Engineer: The target is the addiction module toxin RelE from Amycolatopsis: MAMRLQLTSGLQVLEEWAINAPQADRNVIYEALFAVADGSAFLIYDIFGDGRDPHQFIILVKHDLVIRIGLRRTDSSFEIGYIGALEQGSPAAVWAEDSDGS

The starting nanobody, numbered sequentially, is: EVQLLESGGGEVQPGGSLRLSCAASGFTFSLGTMSWYRQAPGKQREWVSVILRTGSTEYAESVKGRFTISRDNAKNTLYLQMSSLRAEDTAVYYCAKPDLYGYGGKIHYYYYWGQGTLVTVKP

Structure prediction before any mutation:
């Protein structure tokens, strides 16, 4: 069941990421964020959870582009916590072990 | 357990065609993002193509117009149709399934890989 959500925080995260992003990447990220707001993102994208916070989700937009969002049911809202690419050429990129968190 | 098995590689002349297959098991194939990667001798593994849950696709610039990714959800099989092959396409090709997990404000990730299938484009 789709639930409409309103962006309440993290527009700065989007704006800062977008400054240097290729237009093709901006387009797919905007589409994904609209899908979050429309409540349809889980029908379209792979979505992964957070180990500590059941309200945090990671959306895989293409092969390497991710959005981390927080959902708040009490006011039907979401926050953007992170947008970025997974590193493909990093020594740990293919089988990255969990790093010490924080 | 996620298992991926590539096949269909071989030797081909420049300008030729090959179709790679990846048999997948251990996850809900129709819901997963799937990718092809390749690794030429002495080079880093590089992304080739991705297909999303909805069937939407993206390609690396070096293969656009020549390669087509597709999937058959009834057979749990991912495909890469390669045409107009060039010497620089010589590589071991891998299908891949990402797995991501948030923890401590970070995103941890790894990919499940198959064993790879060798494509050689001869001069």
């Amino acid at each position: 069941m789709a639930m409409r959500l309103q962006l309440t925080s993290g527009l700065q995260v989007l704006e800062e990421w977008a400054i240097n992003a290729p237009q093709a990447d901006r387009n797919v990220i905007y589409e994904a964020l609209f899908a979050v707001a429309d409540g349809s993102a889980f029908l379209i994208y792979d979505i992964f959870g957070d180990g500590r916070d059941p309200h945090q989700f990671i959306i895989l937009v293409k092969h390497d582009l991710v959005i981390r969002i927080g959902l708040r049911r009490t006011d039907s809202s979401f926050e953007i916590g992170y947008i970025g690419a997974l590193e493909q050429g990093s020594p740990a990129a293919v089988w990255a072990e969990d790093s010490d968190g924080s | 357990e996620v298992q991926l098995l590539e096949s269909g590689g071989g030797e081909v002349q420049p300008g030729g065609s090959l179709r790679l297959s990846c048999a997948a098991s251990g996850f809900t194939f129709s819901l997963g993002t799937m990718s092809w990667y390749r690794q030429a001798p002495g080079k880093q593994r590089e992304w080739v193509s991705v297909i999303l849950r909805t069937g939407s696709t993206e390609y690396a610039e070096s293969v656009k117009g020549r390669f087509t990714i597709s999937r058959d959800n009834a057979k749990n099989t991912l495909y890469l149709q390669m045409s107009s092959l060039r010497a620089e396409d010589t590589a071991v090709y891998y299908c891949a399934k990402p797995d991501l997990y948030g923890y401590g404000g970070k995103i941890h990730y790894y990919y499940y890989w198959g064993q790879g299938t060798l494509v050689t484009v001869k001069p």

Analyst: All structures are computer models, and the binding effects are predicted from them, not measured.

Engineer: Would glutamate in place of Asp99 and arginine in place of Tyr109, in the binder's CDR3, mature affinity?

Analyst: Yes, predicted affinity improves, and both carry forward. In a shifted pose, the longer Glu99 reaches target Phe48. Arg109 keeps contact with target Leu86, trades a hydrogen bond to the target's Glu87 backbone for one to its His63 backbone, and rests against that histidine. Either edit could be responsible.

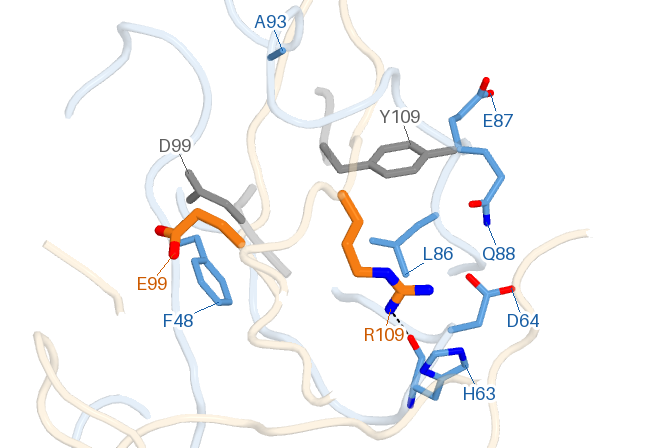
Arg109 and Glu99 near target Phe48, His63 and Leu86, with old side chains gray, new ones orange and target residues blue. Only one of the repeated predictions is pictured each time, with dashes for its possible hydrogen bonds; the discussion ignores those that don't recur across predictions.

Engineer: Do glutamine in place of Leu100 and arginine in place of Lys106 undermine the best design so far?

Analyst: Yes, severely, in the prediction. Leu100 nestles against target Phe48, Ile58, Leu60 and Leu86, a hydrophobic patch that polar glutamine largely abandons. Arg106 preserves the salt bridge to target Glu87, so losing leucine is the likelier cause.

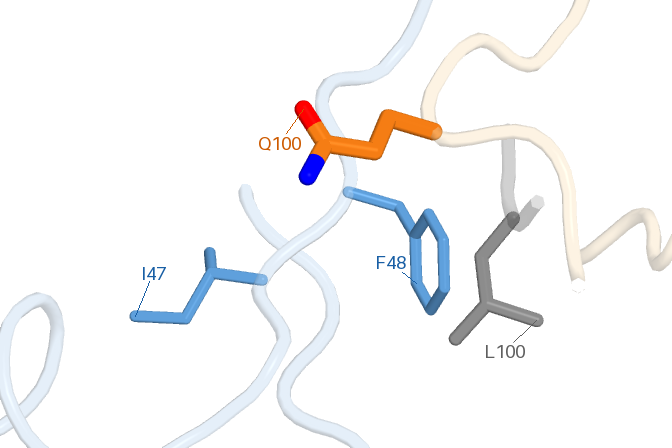
Glutamine in place of Leu100 near target Ile47 and Phe48, with the old binder overlaid on the new pose.

Engineer: Would I regret ordering lysine in place of Arg53, in CDR2, and glutamine in place of Arg109?

Analyst: Probably; predicted binding gets much worse. Arg53 hydrogen-bonds to the target backbone at Phe42, Leu43 and Tyr45, while lysine, with fewer donors, keeps only the first bond. Gln109 lets go of target His63.

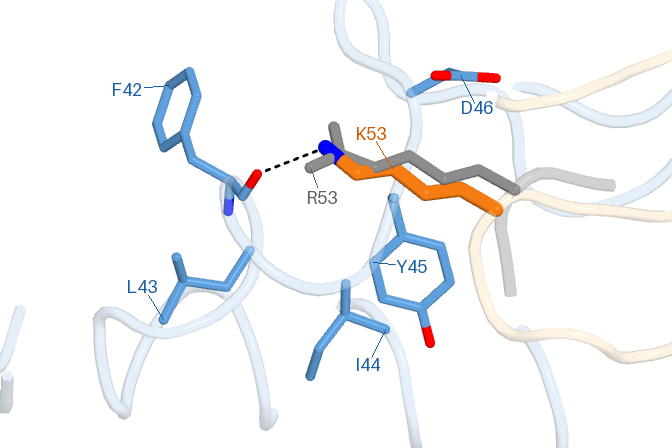
Lysine in place of Arg53 beside target Phe42 through Asp46.

Engineer: What do tyrosine in place of Arg53 and leucine in place of Tyr101 do to affinity?

Analyst: They are predicted to reduce it. Tyr53 lies along the same target stretch but hydrogen-bonds only to its Leu43 backbone, and Leu101 loses the aromatic contact with target Trp95.

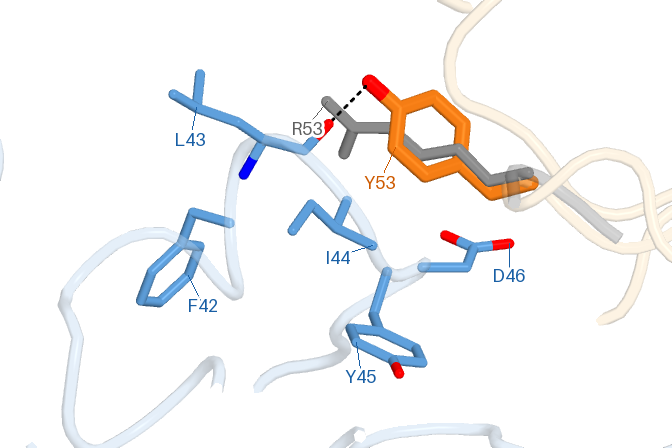
Tyrosine in place of Arg53 beside target Phe42 through Asp46.

Engineer: Characterise the outcome of arginine in place of His108 and lysine in place of Tyr110.

Analyst: Improved predicted binding, and both carry forward. The pose shifts, and Lys110 settles against target Trp95 as binder Tyr101 leaves it. Arg108 only grazes the target, including its Asp98 and Asp100. Positive charge may suit this acidic neighbourhood.

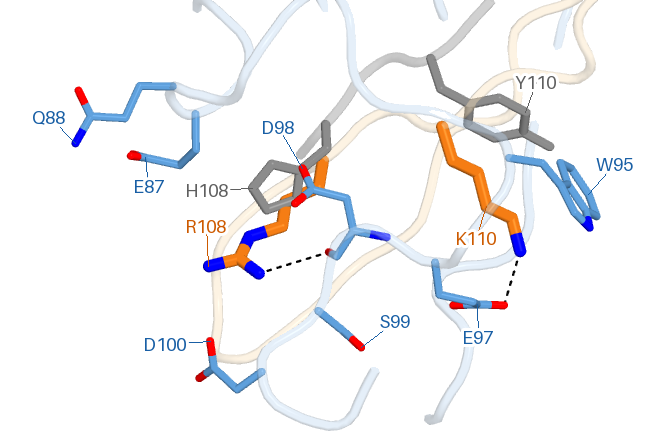
Arg108 and Lys110 near target Glu87, Trp95 and Asp98.

Engineer: Would serine in place of Thr54 and threonine in place of Arg109 count as affinity-maturing?

Analyst: No, modelled affinity erodes. Ser54 gains a backbone hydrogen bond with target Ile44 but leaves neighbouring Tyr45. Thr109 seems too short to bond with target His63, and binder Arg53 loses bonds to the target backbone as the pose moves.

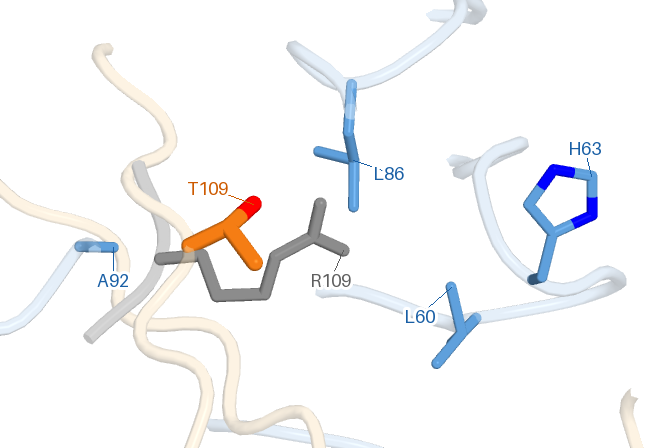
Threonine in place of Arg109 near target His63 and Leu86.

Engineer: Do leucine in place of Gly102 and asparagine in place of Arg109 undermine binding?

Analyst: Yes, the predicted loss is large. Leu102 adds contact with target Asp50, Ile58 and Arg68, but the pose shifts and Asn109 lacks the bond to target His63. The added packing apparently cannot compensate.

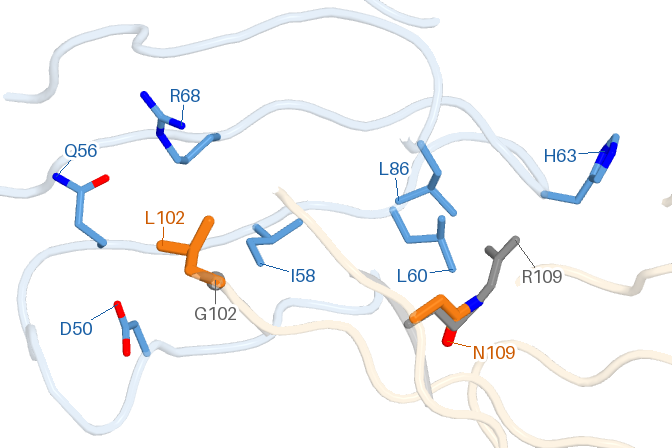
Leu102 and Asn109 near target Asp50, Ile58, His63 and Arg68.

Engineer: Would I regret isoleucine in place of Phe29, in CDR1, and phenylalanine in place of Tyr112, in CDR3?

Analyst: No, computed binding improves, and both carry forward. Neither position holds a steady target contact before or after, so the contacts don't explain the gain.

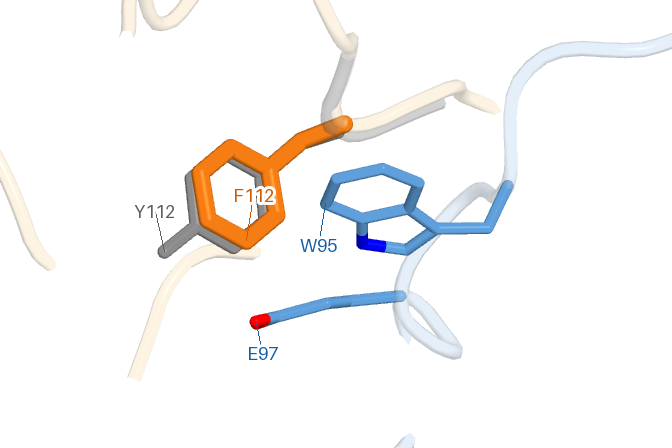
Phenylalanine in place of Tyr112, shown with target Trp95 and Glu97.

Engineer: What do aspartate in place of Glu99 and tyrosine in place of Phe112 do to affinity?

Analyst: They leave predicted affinity about level and aren't kept. Either acid only brushes target Phe48, and binder position 112 stays unengaged. This hints, without proof, that Arg109 and Ile29 matter more in their respective rounds.

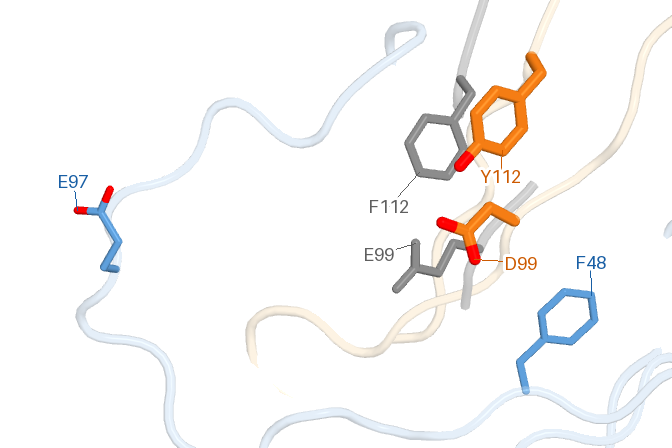
The reversions to Tyr112 and Asp99, shown with target Phe48 and Glu97.

Engineer: Characterise valine in place of Leu52 with asparagine in place of Leu100.

Analyst: Greatly impaired predicted binding, with no reliable pose to inspect. Beforehand, Leu52 leans on target Leu60 and Lys62, and Leu100 covers the hydrophobic patch. Shortening one and making the other polar plausibly weakens that packing.

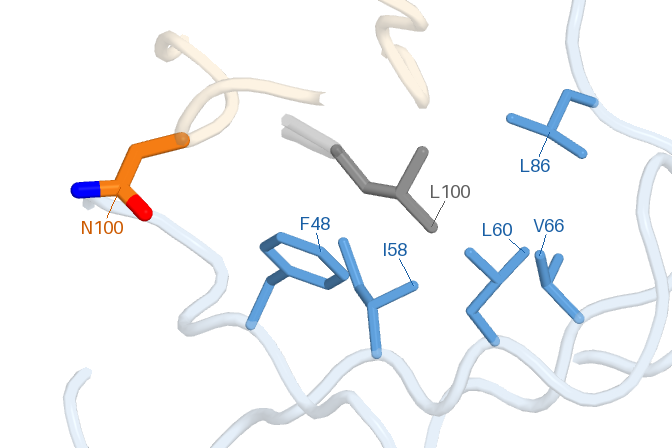
Asparagine in place of Leu100, overlaid on the earlier pose near target Phe48, Ile58, Leu60 and Leu86.

Engineer: On the best design so far, would lysine in place of Arg53 and glutamine in place of Arg109 mature affinity?

Analyst: No, predicted affinity again drops steeply. Lys53 keeps two bonds to the target backbone but loses arginine's packing along target Leu43 through Asp46. Gln109 exchanges its bonds with target His63 for one to the target's Glu87 backbone, apparently a poor trade.

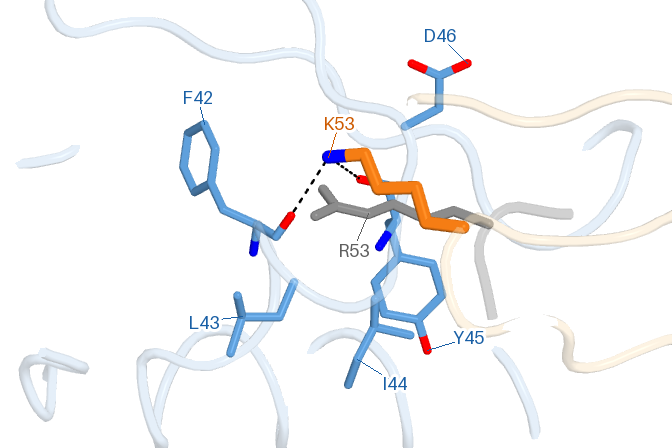
Lysine in place of Arg53 beside target Phe42 through Asp46.

Engineer: Do isoleucine in place of Arg53 and asparagine in place of Phe112 undermine binding?

Analyst: Yes, heavily, as modelled. Ile53 touches target Tyr45 and Asp46, but its hydrocarbon side chain cannot supply arginine's hydrogen bonds. Binder position 112 still has no lasting contact.

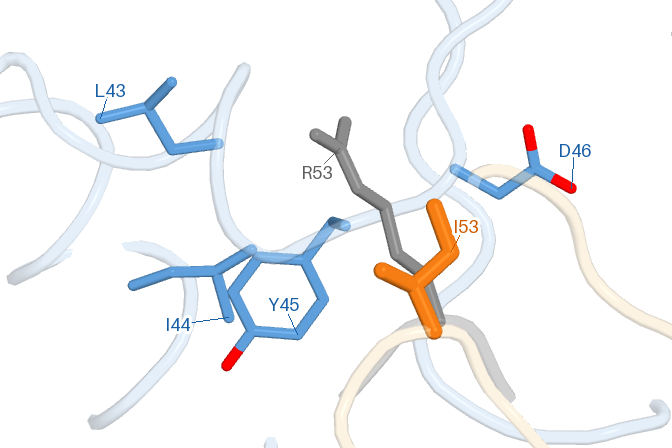
Isoleucine in place of Arg53 near target Leu43 through Asp46, with the old binder overlaid on the new pose.

Engineer: Would I regret phenylalanine in place of Ile107 and aspartate in place of Arg109?

Analyst: Probably; expected binding is far worse, and no trustworthy pose emerges. Ile107 fits among target Ile58, Val66, Arg68, Tyr82 and Leu86, where a ring may be too bulky. Asp109 reverses the charge and cannot donate arginine's hydrogen bonds.

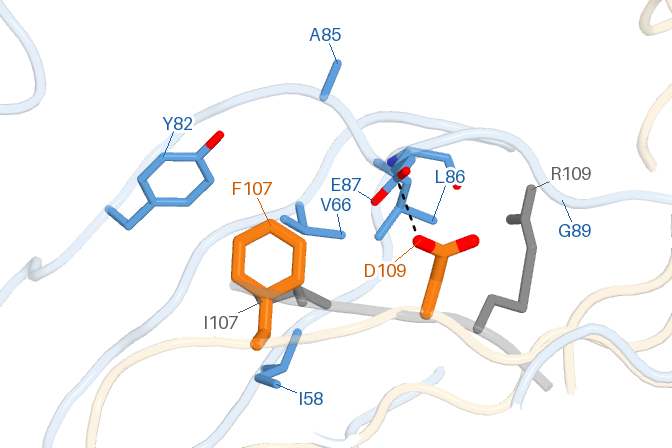
Phe107 and Asp109, shown with target Ile58, Val66, Tyr82 and Leu86.

Engineer: What do phenylalanine in place of Thr54 and histidine in place of Lys106 do to affinity?

Analyst: They lower it in the prediction. Phe54 adds contact with target Ile44, while His106 keeps its backbone bond to target Arg68 but loses target Glu87. Removing a positive charge beside that acid may contribute.

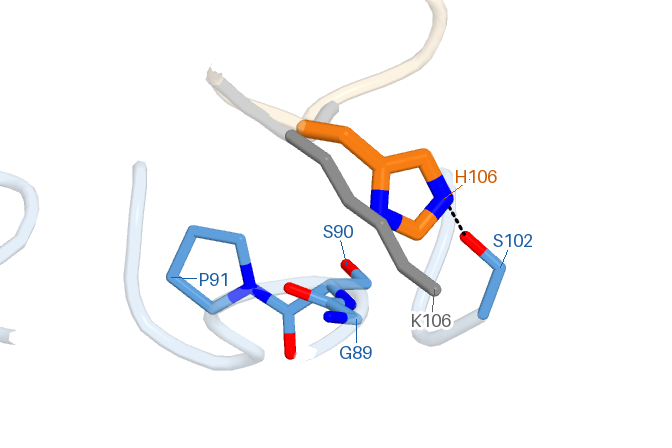
Histidine in place of Lys106 near target Gly89 through Pro91, with the old binder overlaid on the new pose.

Engineer: Characterise glycine in place of Thr54 with leucine in place of Lys110.

Analyst: Sharply impaired predicted binding. Gly54 swaps packing on target Tyr45 for a backbone bond with target Ile44, and the pose shifts, with binder Leu52 leaving target Leu60 and Lys62. Leu110 still meets target Trp95, so added flexibility or lost charge could be responsible.

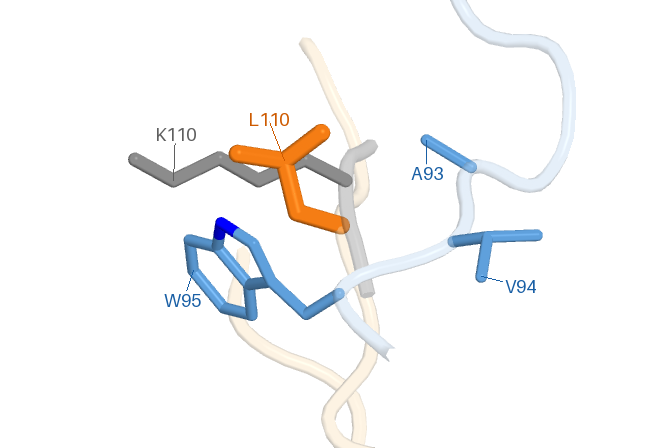
Leucine in place of Lys110 near target Ala93 through Trp95.

Engineer: Would histidine in place of Arg108 and leucine in place of Tyr111 mature affinity?

Analyst: No, predicted affinity stays about flat, and neither is kept. His108 gives up the salt bridge Arg108 now makes with target Glu87, suggesting it is dispensable. Both residues at binder position 111 merely skim the target.

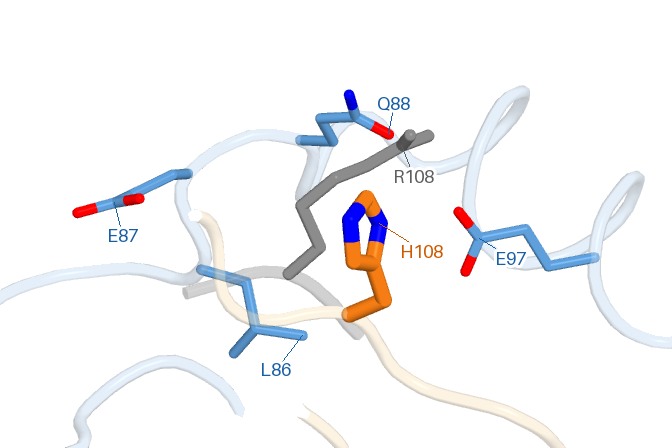
Histidine in place of Arg108 near target Leu86, Glu87 and Gln88.

Engineer: Which design is best overall?

Analyst: The one carrying Ile29, Glu99, Arg108, Arg109, Lys110 and Phe112, predicted to bind far better than the start: EVQLLESGGGEVQPGGSLRLSCAASGFTISLGTMSWYRQAPGKQREWVSVILRTGSTEYAESVKGRFTISRDNAKNTLYLQMSSLRAEDTAVYYCAKPELYGYGGKIRRKYFWGQGTLVTVKP

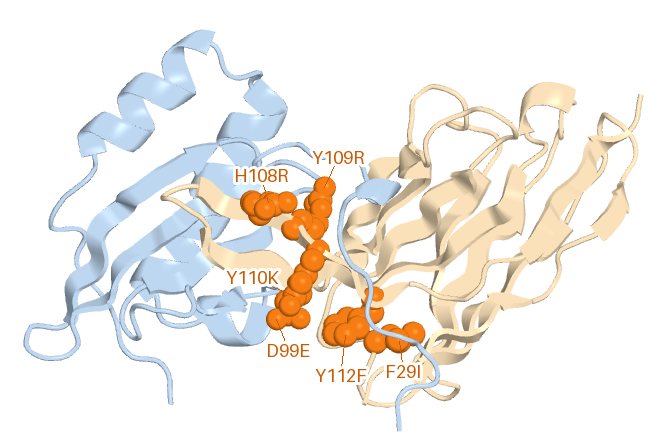
The final complex, with the target pale blue, the binder pale orange and side chains that differ from the start as orange spheres.

Engineer: What does this target want from a binder?

Analyst: Every round pairs two edits, so individual roles are inferred. The predictions favor long hydrogen-bond donors at two binder positions: Arg53 along the target's Phe42 to Tyr45 backbone, and Arg109 at target His63. They also favor aliphatic packing by binder Leu52, Leu100 and Ile107 on the target's strands around Phe48, Ile58 and Leu60. Keeping binder Thr54, Lys106 and Lys110 may help, while positions 99, 108 and 111 look more tolerant. They disfavor replacing either key arginine, making position 100 polar, or gaining new packing at the expense of those hydrogen bonds.